# Minibinder design against AP complex subunit sigma

The target is AP complex subunit sigma from Lygus hesperus.

Target sequence: MIHFLFIINKHGKIRFTKYYRHKSLTQRRVIEHDVFRNCLAKQHLCMYYDEQLQYRVVYQKFASLFLVIGGDHTIDTFATIGFLHLFVRILSAYFSSVCELDLIYNIHIVHIILDEMLVNG

Starting binder: SKKREEKIKRLIREAFEIFGRGQNPKEDKKKVRAELQKKIDELEAAIKKSSSALAKAAKEILGLFKALKDQPVPESIRKAFKSQIDDVLNQ

Predicted complex (target, then binder):
């Protein structure tokens, strides 16, 4: 099951977060730091597993952004990549192209799009 | 092989048609979901017999069918899904 979705820029700044399972603020900080560290260190990979946190993380670089989904062991890597590709297509249709400024100024629209695509993860 | 690729493409087209019928509130959802599931199983089996670039892209489409099969999906998302399917079919 999907637990979270992030959008992170190339410098590691998280521009969008969505959690589909309750996480305390402390848990969120730990997850976000882990994802930031691993995505920057392993930019040529598209997936990792964190043994301590028990998450599979799937990510895809698109333009200057990283699109990141994390969840339990049951998430299918190919299906998640397909979802990320679909998500980008929808964002591109709405914004003409996906860029960091569009996300910053229109964060509420990104939330609406995700709520239409994912119900409870 | 060309025959395996054409079978994968045909199954994707058929699955999307059934998926679209399932989004119509006037359809028998139980019946359409069963039809879609059968087509998903056929598509999965066809993909397993191939290691081509088409089969890899088709795995992504298969995953989207599985994720979306049991829920209402807005028209804008269905259009984006169709566009993604069309890119795979035109490989």
């Amino acid at each position: 099951m999907i637990h979270f979705l992030f959008i992170i820029n190339k410098h590691g700044k998280i521009r969008f977060t969505k959690y589909y399972r309750h996480k305390s603020l402390t848990q969120r900080r730990v997850i976000e730091h882990d994802v930031f560290r691993n995505c920057l260190a392993k930019q040529h990979l598209c997936m990792y597993y964190d043994e301590q946190l028990q998450y599979r993380v799937v990510y895809q670089k698109f333009a200057s952004l990283f699109l990141v989904i994390g969840g339990d062991h049951t998430i299918d890597t190919f299906a998640t990549i397909g979802f990320l590709h679909l998500f980008v297509r929808i964002l591109s249709a709405y914004f003409s192209s996906v860029c960091e400024l569009d996300l910053i100024y229109n964060i509420h629209i990104v939330h609406i799009i995700l709520d239409e695509m994912l119900v409870n993860g | 092989s060309k025959k395996r690729e054409e079978k994968i493409k045909r199954l994707i087209r058929e699955a999307f048609e059934i998926f679209g019928r399932g989004q119509n509130p006037k359809e028998d959802k139980k019946k359409v979901r069963a039809e879609l599931q059968k087509k998903i199983d056929e598509l999965e089996a066809a993909i397993k017999k191939s290691s081509s670039a088409l089969a890899k892209a088709a795995k992504e489409i298969l995953g989207l069918f599985k994720a979306l099969k049991d829920q209402p999906v807005p028209e804008s998302i269905r259009k984006a899904f169709k566009s993604q399917i069309d890119d795979v079919l035109n490989q």

All structures and binding effects described here come from computation, not from experiment.

## Helix 3 and the target surface around Phe78

The first mutant is E60N, and its predicted affinity is far lower. In the starting binder, our baseline for now, Glu60 on helix 3 lies against target Phe78, Ile81 and Gly82 and hydrogen-bonds to His85. Asn60 yields no reliable bound structure. Being short and polar, it probably replaces neither glutamate's reach nor its packing.

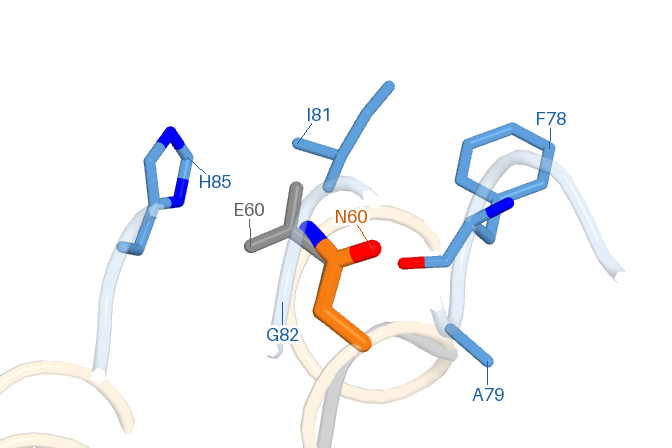
E60N overlaid on the baseline pose, with the old side chain gray, the new one orange, and target residues including Phe78, Ile81 and His85 blue. The close-ups each come from a single predicted structure, whose polar contacts are dashed; a bond that most other predictions lack is treated as absent in the text.

R33N, K59M and E60I together give higher predicted affinity and become the baseline. Met59 keeps lysine's contact with target Phe78, while Ile60 rests only on target Ile81. The binder loses hydrogen bonds from Glu60 to target His85 and from Gln84 to the target's Gly82 backbone, so a more hydrophobic face may outweigh them. Position 33 on helix 2 makes no lasting contact either way, but no edit can be credited individually.

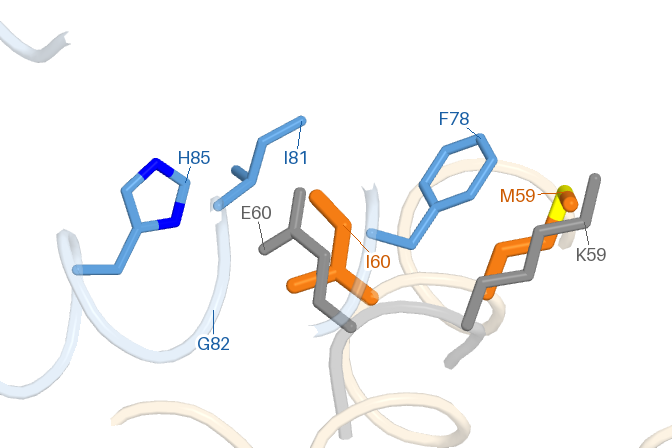
E60I and K59M beside target Phe78, Ile81, Gly82 and His85.

## Helix 4 and target Arg89

With I60L and D87G, predicted affinity is much lower. The baseline has Ile60 against target Ile81 and a salt bridge from Asp87, on helix 4, to target Arg89. The mutant cannot be placed with confidence. Glycine removes the charge and tends to loosen helices, making it the likelier culprit, though leucine may contribute.

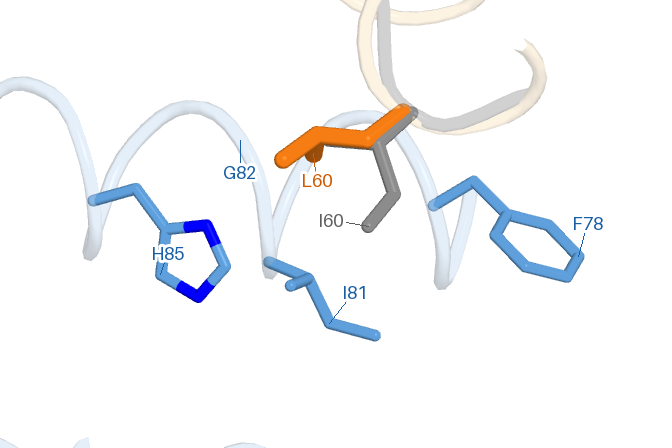
I60L on the baseline pose, near target Phe78, Ile81, Gly82 and His85.

Q84D alone sends predicted affinity far lower. Gln84 leans on target Arg89, so an acid might seem a natural partner, yet no dependable complex emerges. Aspartate may be too short to pair with the arginine, leaving a charge near the target's hydrophobic Leu86.

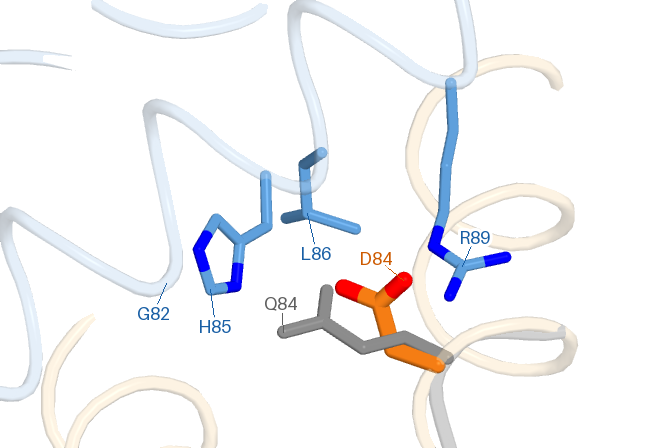
Q84D on the baseline pose, with target Gly82, His85, Leu86 and Arg89.

The S83V and D87A mutant also has far lower predicted affinity. Ser83 hydrogen-bonds to target Arg89 alongside Asp87's salt bridge, and neither replacement can make such bonds. The binding geometry becomes uncertain, suggesting that this arginine needs at least one polar partner.

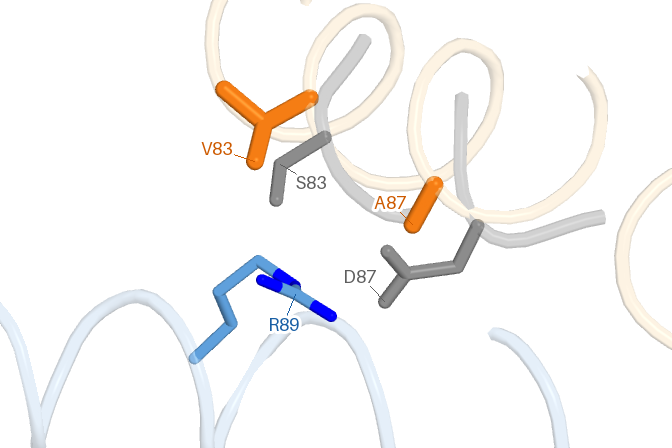
S83V and D87A next to target Arg89.

## The loop and the face opposite target Leu86

Combining P74S, F81Q and S83K makes predicted affinity much lower. In the baseline, loop residue Pro74 sits against target Glu116, Phe81 grazes target Leu86, and Ser83 bonds to target Arg89. The mutant has no trustworthy pose. Lysine could repel the arginine, and losing phenylalanine could loosen the binder's core, but these effects are not separated.

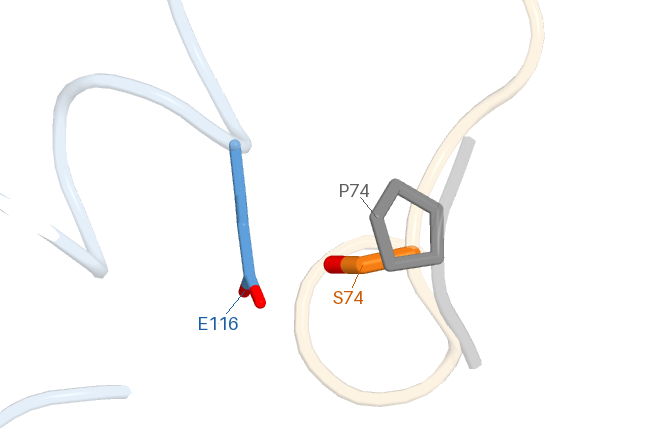
P74S on the baseline pose, beside target Glu116.

For L64R, predicted affinity is far lower. Leu64 on helix 3 covers target Gly82, Phe83 and Leu86, whereas the arginine version finds no convincing fit. A long, charged side chain is presumably costly to bury on this nonpolar patch.

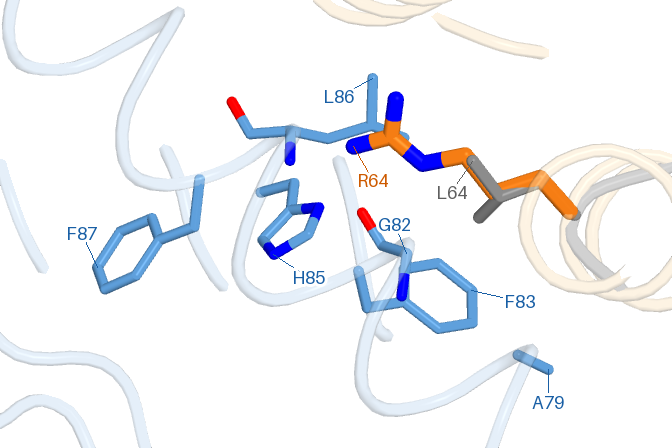
L64R on the baseline pose, among target residues including Gly82, Phe83 and Leu86.

I60V, A67L and I77L leave predicted affinity about the same, so the baseline stands. Val60 only brushes target Ile81 and its neighbors, and Leu67 touches target Phe83 less than alanine did. Leu77 keeps target Met117 but trades Ile90 and Glu116 for Leu86. Elsewhere, binder Gln71 gains a hydrogen bond to the target's Met117 backbone, and binder Gln84 reaches target Leu86. Gains and losses plausibly cancel.

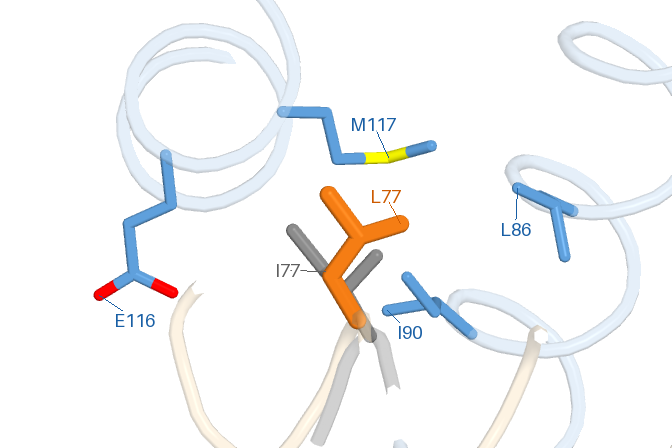
I77L with target Leu86, Ile90, Glu116 and Met117.

Predicted affinity for F81V is lower. Phe81 on helix 4 makes only glancing contact with target Leu86, yet valine leaves the pose in doubt. The contacts do not explain this, though the ring may support the binder's own fold.

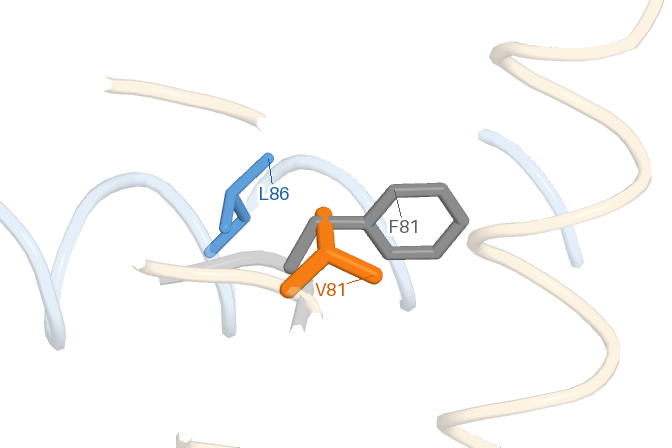
F81V near target Leu86.

## Along helix 3

M59I comes out lower in predicted affinity. Both side chains lie against target Phe78, so the contacts offer no clear reason. Flexible methionine may fit the ring better than isoleucine, which branches close to the backbone.

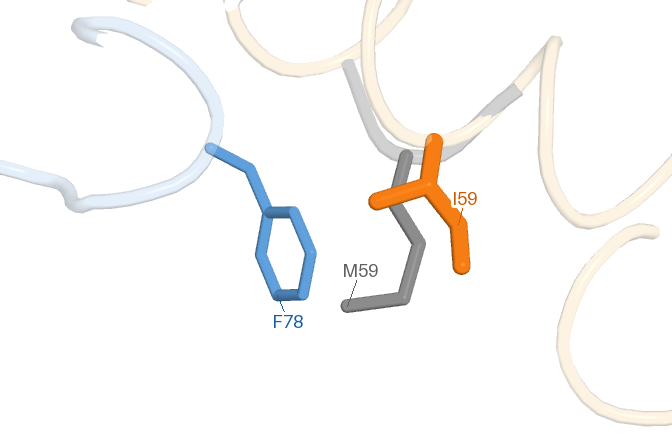
M59I beside target Phe78.

L64I gives far higher predicted affinity and is carried forward. Ile64 retains target Gly82 and Leu86 but lets go of Phe83. Its neighbors adjust too: binder Ile60 moves from target Ile81 to His85, and binder Lys66 and Ala67 both settle against target Ala79. Since leucine and isoleucine are isomers, the gain likely comes from shape, with the new branching letting helix 3 seat differently.

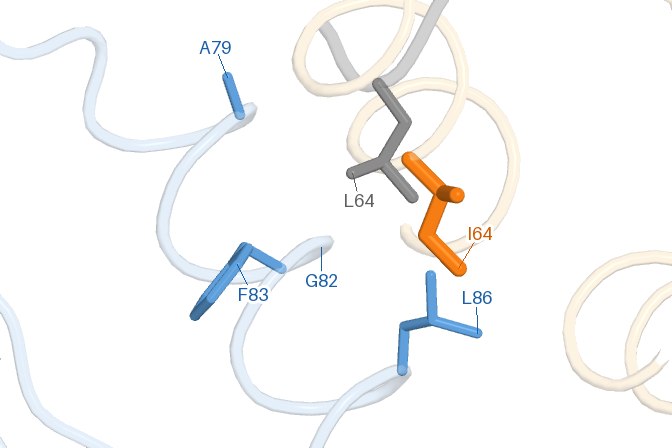
L64I with target Ala79, Gly82, Phe83 and Leu86.

## Around target Arg89 and Glu116

Pairing Q84F with D87Y results in much lower predicted affinity. Binder Gln84 and Asp87 both engage target Arg89, and with aromatics in their place no credible complex is modelled. Tyrosine cannot keep the salt bridge, and the rigid rings may also crowd the site.

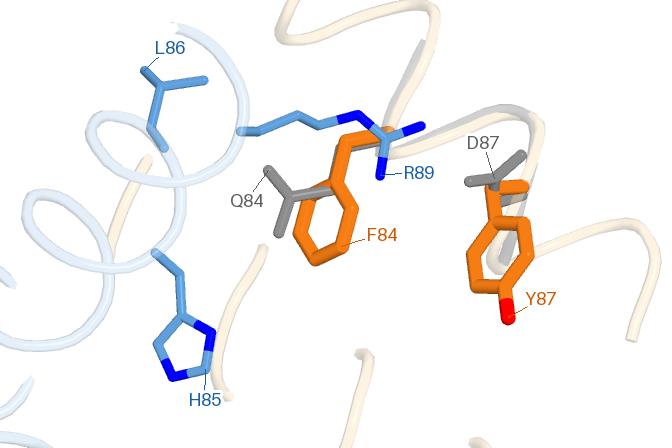
Q84F and D87Y on the baseline pose, with target His85, Leu86 and Arg89.

With P74S on its own, predicted affinity is higher, and the edit joins the baseline. Pro74 by now only skims target Glu116, while Ser74 both rests against it and hydrogen-bonds to it. A small hydroxyl is a good partner for a carboxylate. The earlier loss with P74S therefore probably came from F81Q or S83K, although that baseline also lacked Ile64.

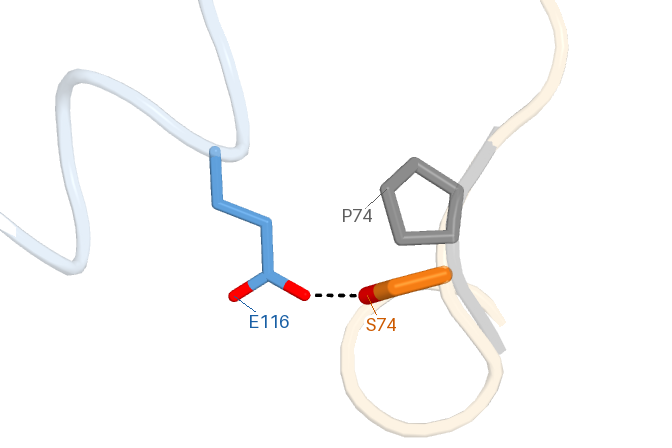
P74S beside target Glu116.

S83E leaves predicted affinity essentially unchanged and is not kept. Serine's hydrogen bond to target Arg89 gives way to a faint touch, while binder Ala80 gains contact with that arginine. No new salt bridge appears, a reminder that opposite charges also need suitable geometry.

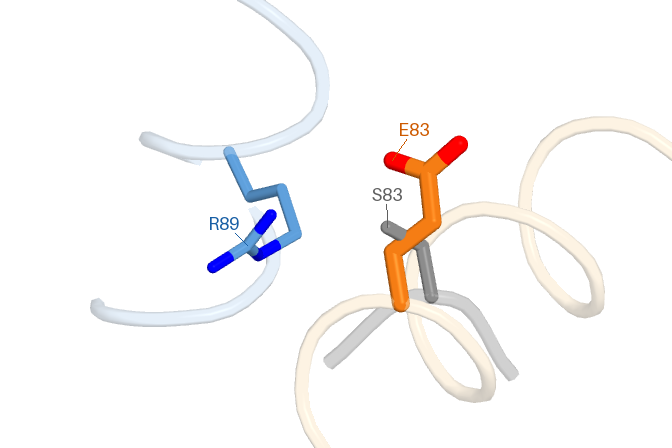
S83E next to target Arg89.

The mutant carrying Q71L, S74V and Q84L is far lower in predicted affinity. In the baseline loop, Gln71 brushes target Met117 and Ser74 bonds to target Glu116, while Gln84 meets target Arg89. No clear binding mode remains. Valine's lack of a hydroxyl is one plausible cause, but either leucine could share the blame.

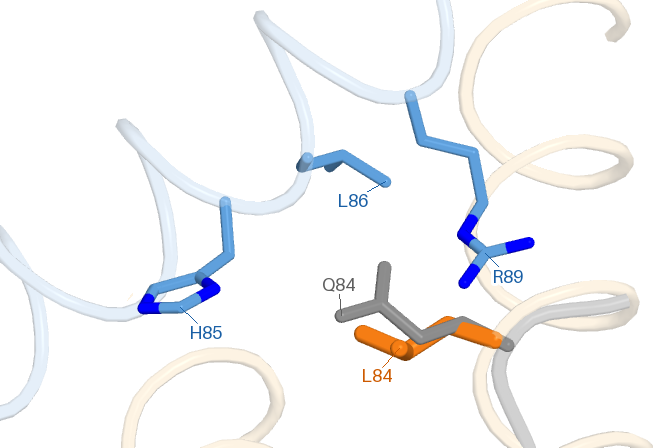
Q84L with target His85, Leu86 and Arg89.

E44M plus Q84M yields higher predicted affinity, making this the new baseline. Glu44 on helix 2 has no stable target contact, but Met44 reaches target Phe78. Met84 keeps target Arg89 and adds His85 and Leu86. An unbranched, flexible chain may suit position 84 better than the aspartate, phenylalanine or leucine tried there, although either methionine could account for the gain.

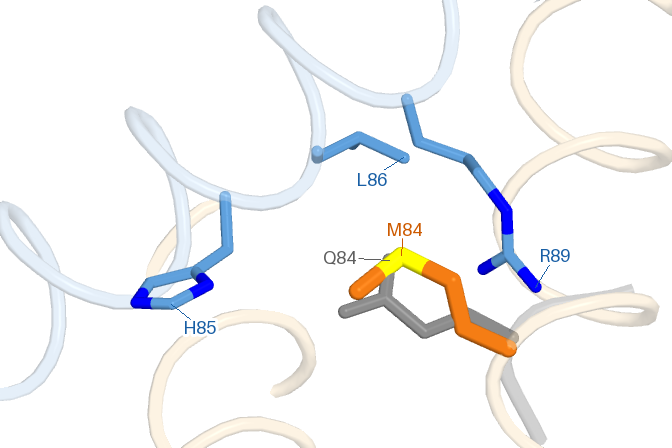
Q84M with target His85, Leu86 and Arg89.

## Helix 3 opposite target Gly82

G63A with I64F makes predicted affinity far lower. Binder Gly63 lightly touches target Phe78, Ala79 and Gly82, and binder Ile64 fits against target Gly82 and Leu86. Enlarging both leaves no reliable pose, perhaps because the helices approach too closely to admit more bulk.

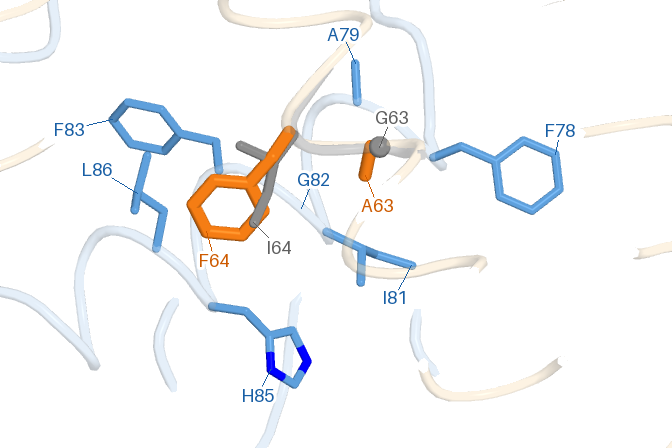
I64F and G63A on the baseline pose, with target residues including Ala79, Gly82 and Leu86.

For G63D alone, predicted affinity is again far lower. Where glycine just meets target Phe78, Ala79 and Gly82, aspartate gives no well-defined complex. It probably forces both volume and charge into a tight, nonpolar gap, so light contact need not mean spare room.

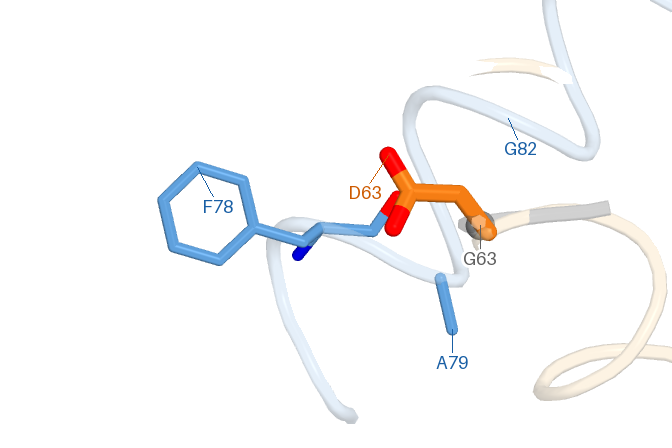
G63D on the baseline pose, near target Phe78, Ala79 and Gly82.

## The interface as a whole

The best design carries R33N, E44M, K59M, E60I, L64I, P74S and Q84M. Its predicted affinity is far higher than the starting binder's, and its interface is modelled with confidence.

Final binder: SKKREEKIKRLIREAFEIFGRGQNPKEDKKKVNAELQKKIDELMAAIKKSSSALAKAAMIILGIFKALKDQPVSESIRKAFKSMIDDVLNQ

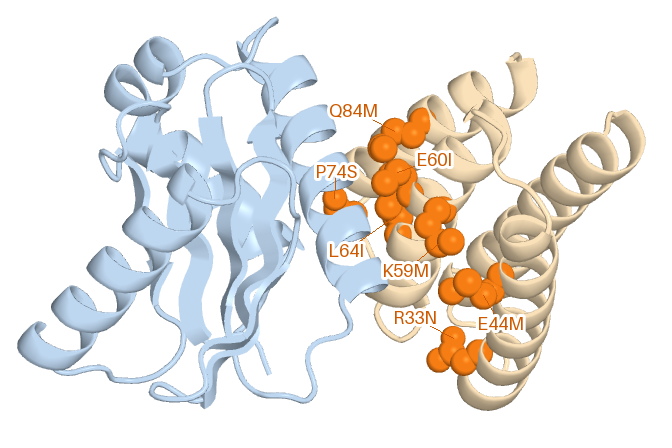
The whole final complex, with the target pale blue, the binder pale orange and side chains that differ from the start as orange spheres.

The predictions favor a closely fitted hydrophobic face. Binder Met44 and Met59 cover target Phe78, Ile60 meets target His85, and Ala67 meets target Ala79. Binder Ile64, the clearest single gain, joins Leu68 and Met84 around target Leu86, while binder Ile77 and Ala80 cover target Ile90. Shape matters as well as hydrophobicity: isoleucine beats leucine at 64 but loses to methionine at 59.

Around that face, the favored design gives the target's charges polar partners: binder Ser74 for Glu116, binder Lys66 for Asp76, and binder Asp87 and Ser83 for Arg89, with glutamate tolerated at 83.

On the binder, the predictions favor keeping Gly63 and Phe81, and avoiding asparagine at 60, aspartate at 63 or 84, and arginine at 64. From combined edits only, they also argue against added bulk at 63 and 64 and against giving up the acid at 87.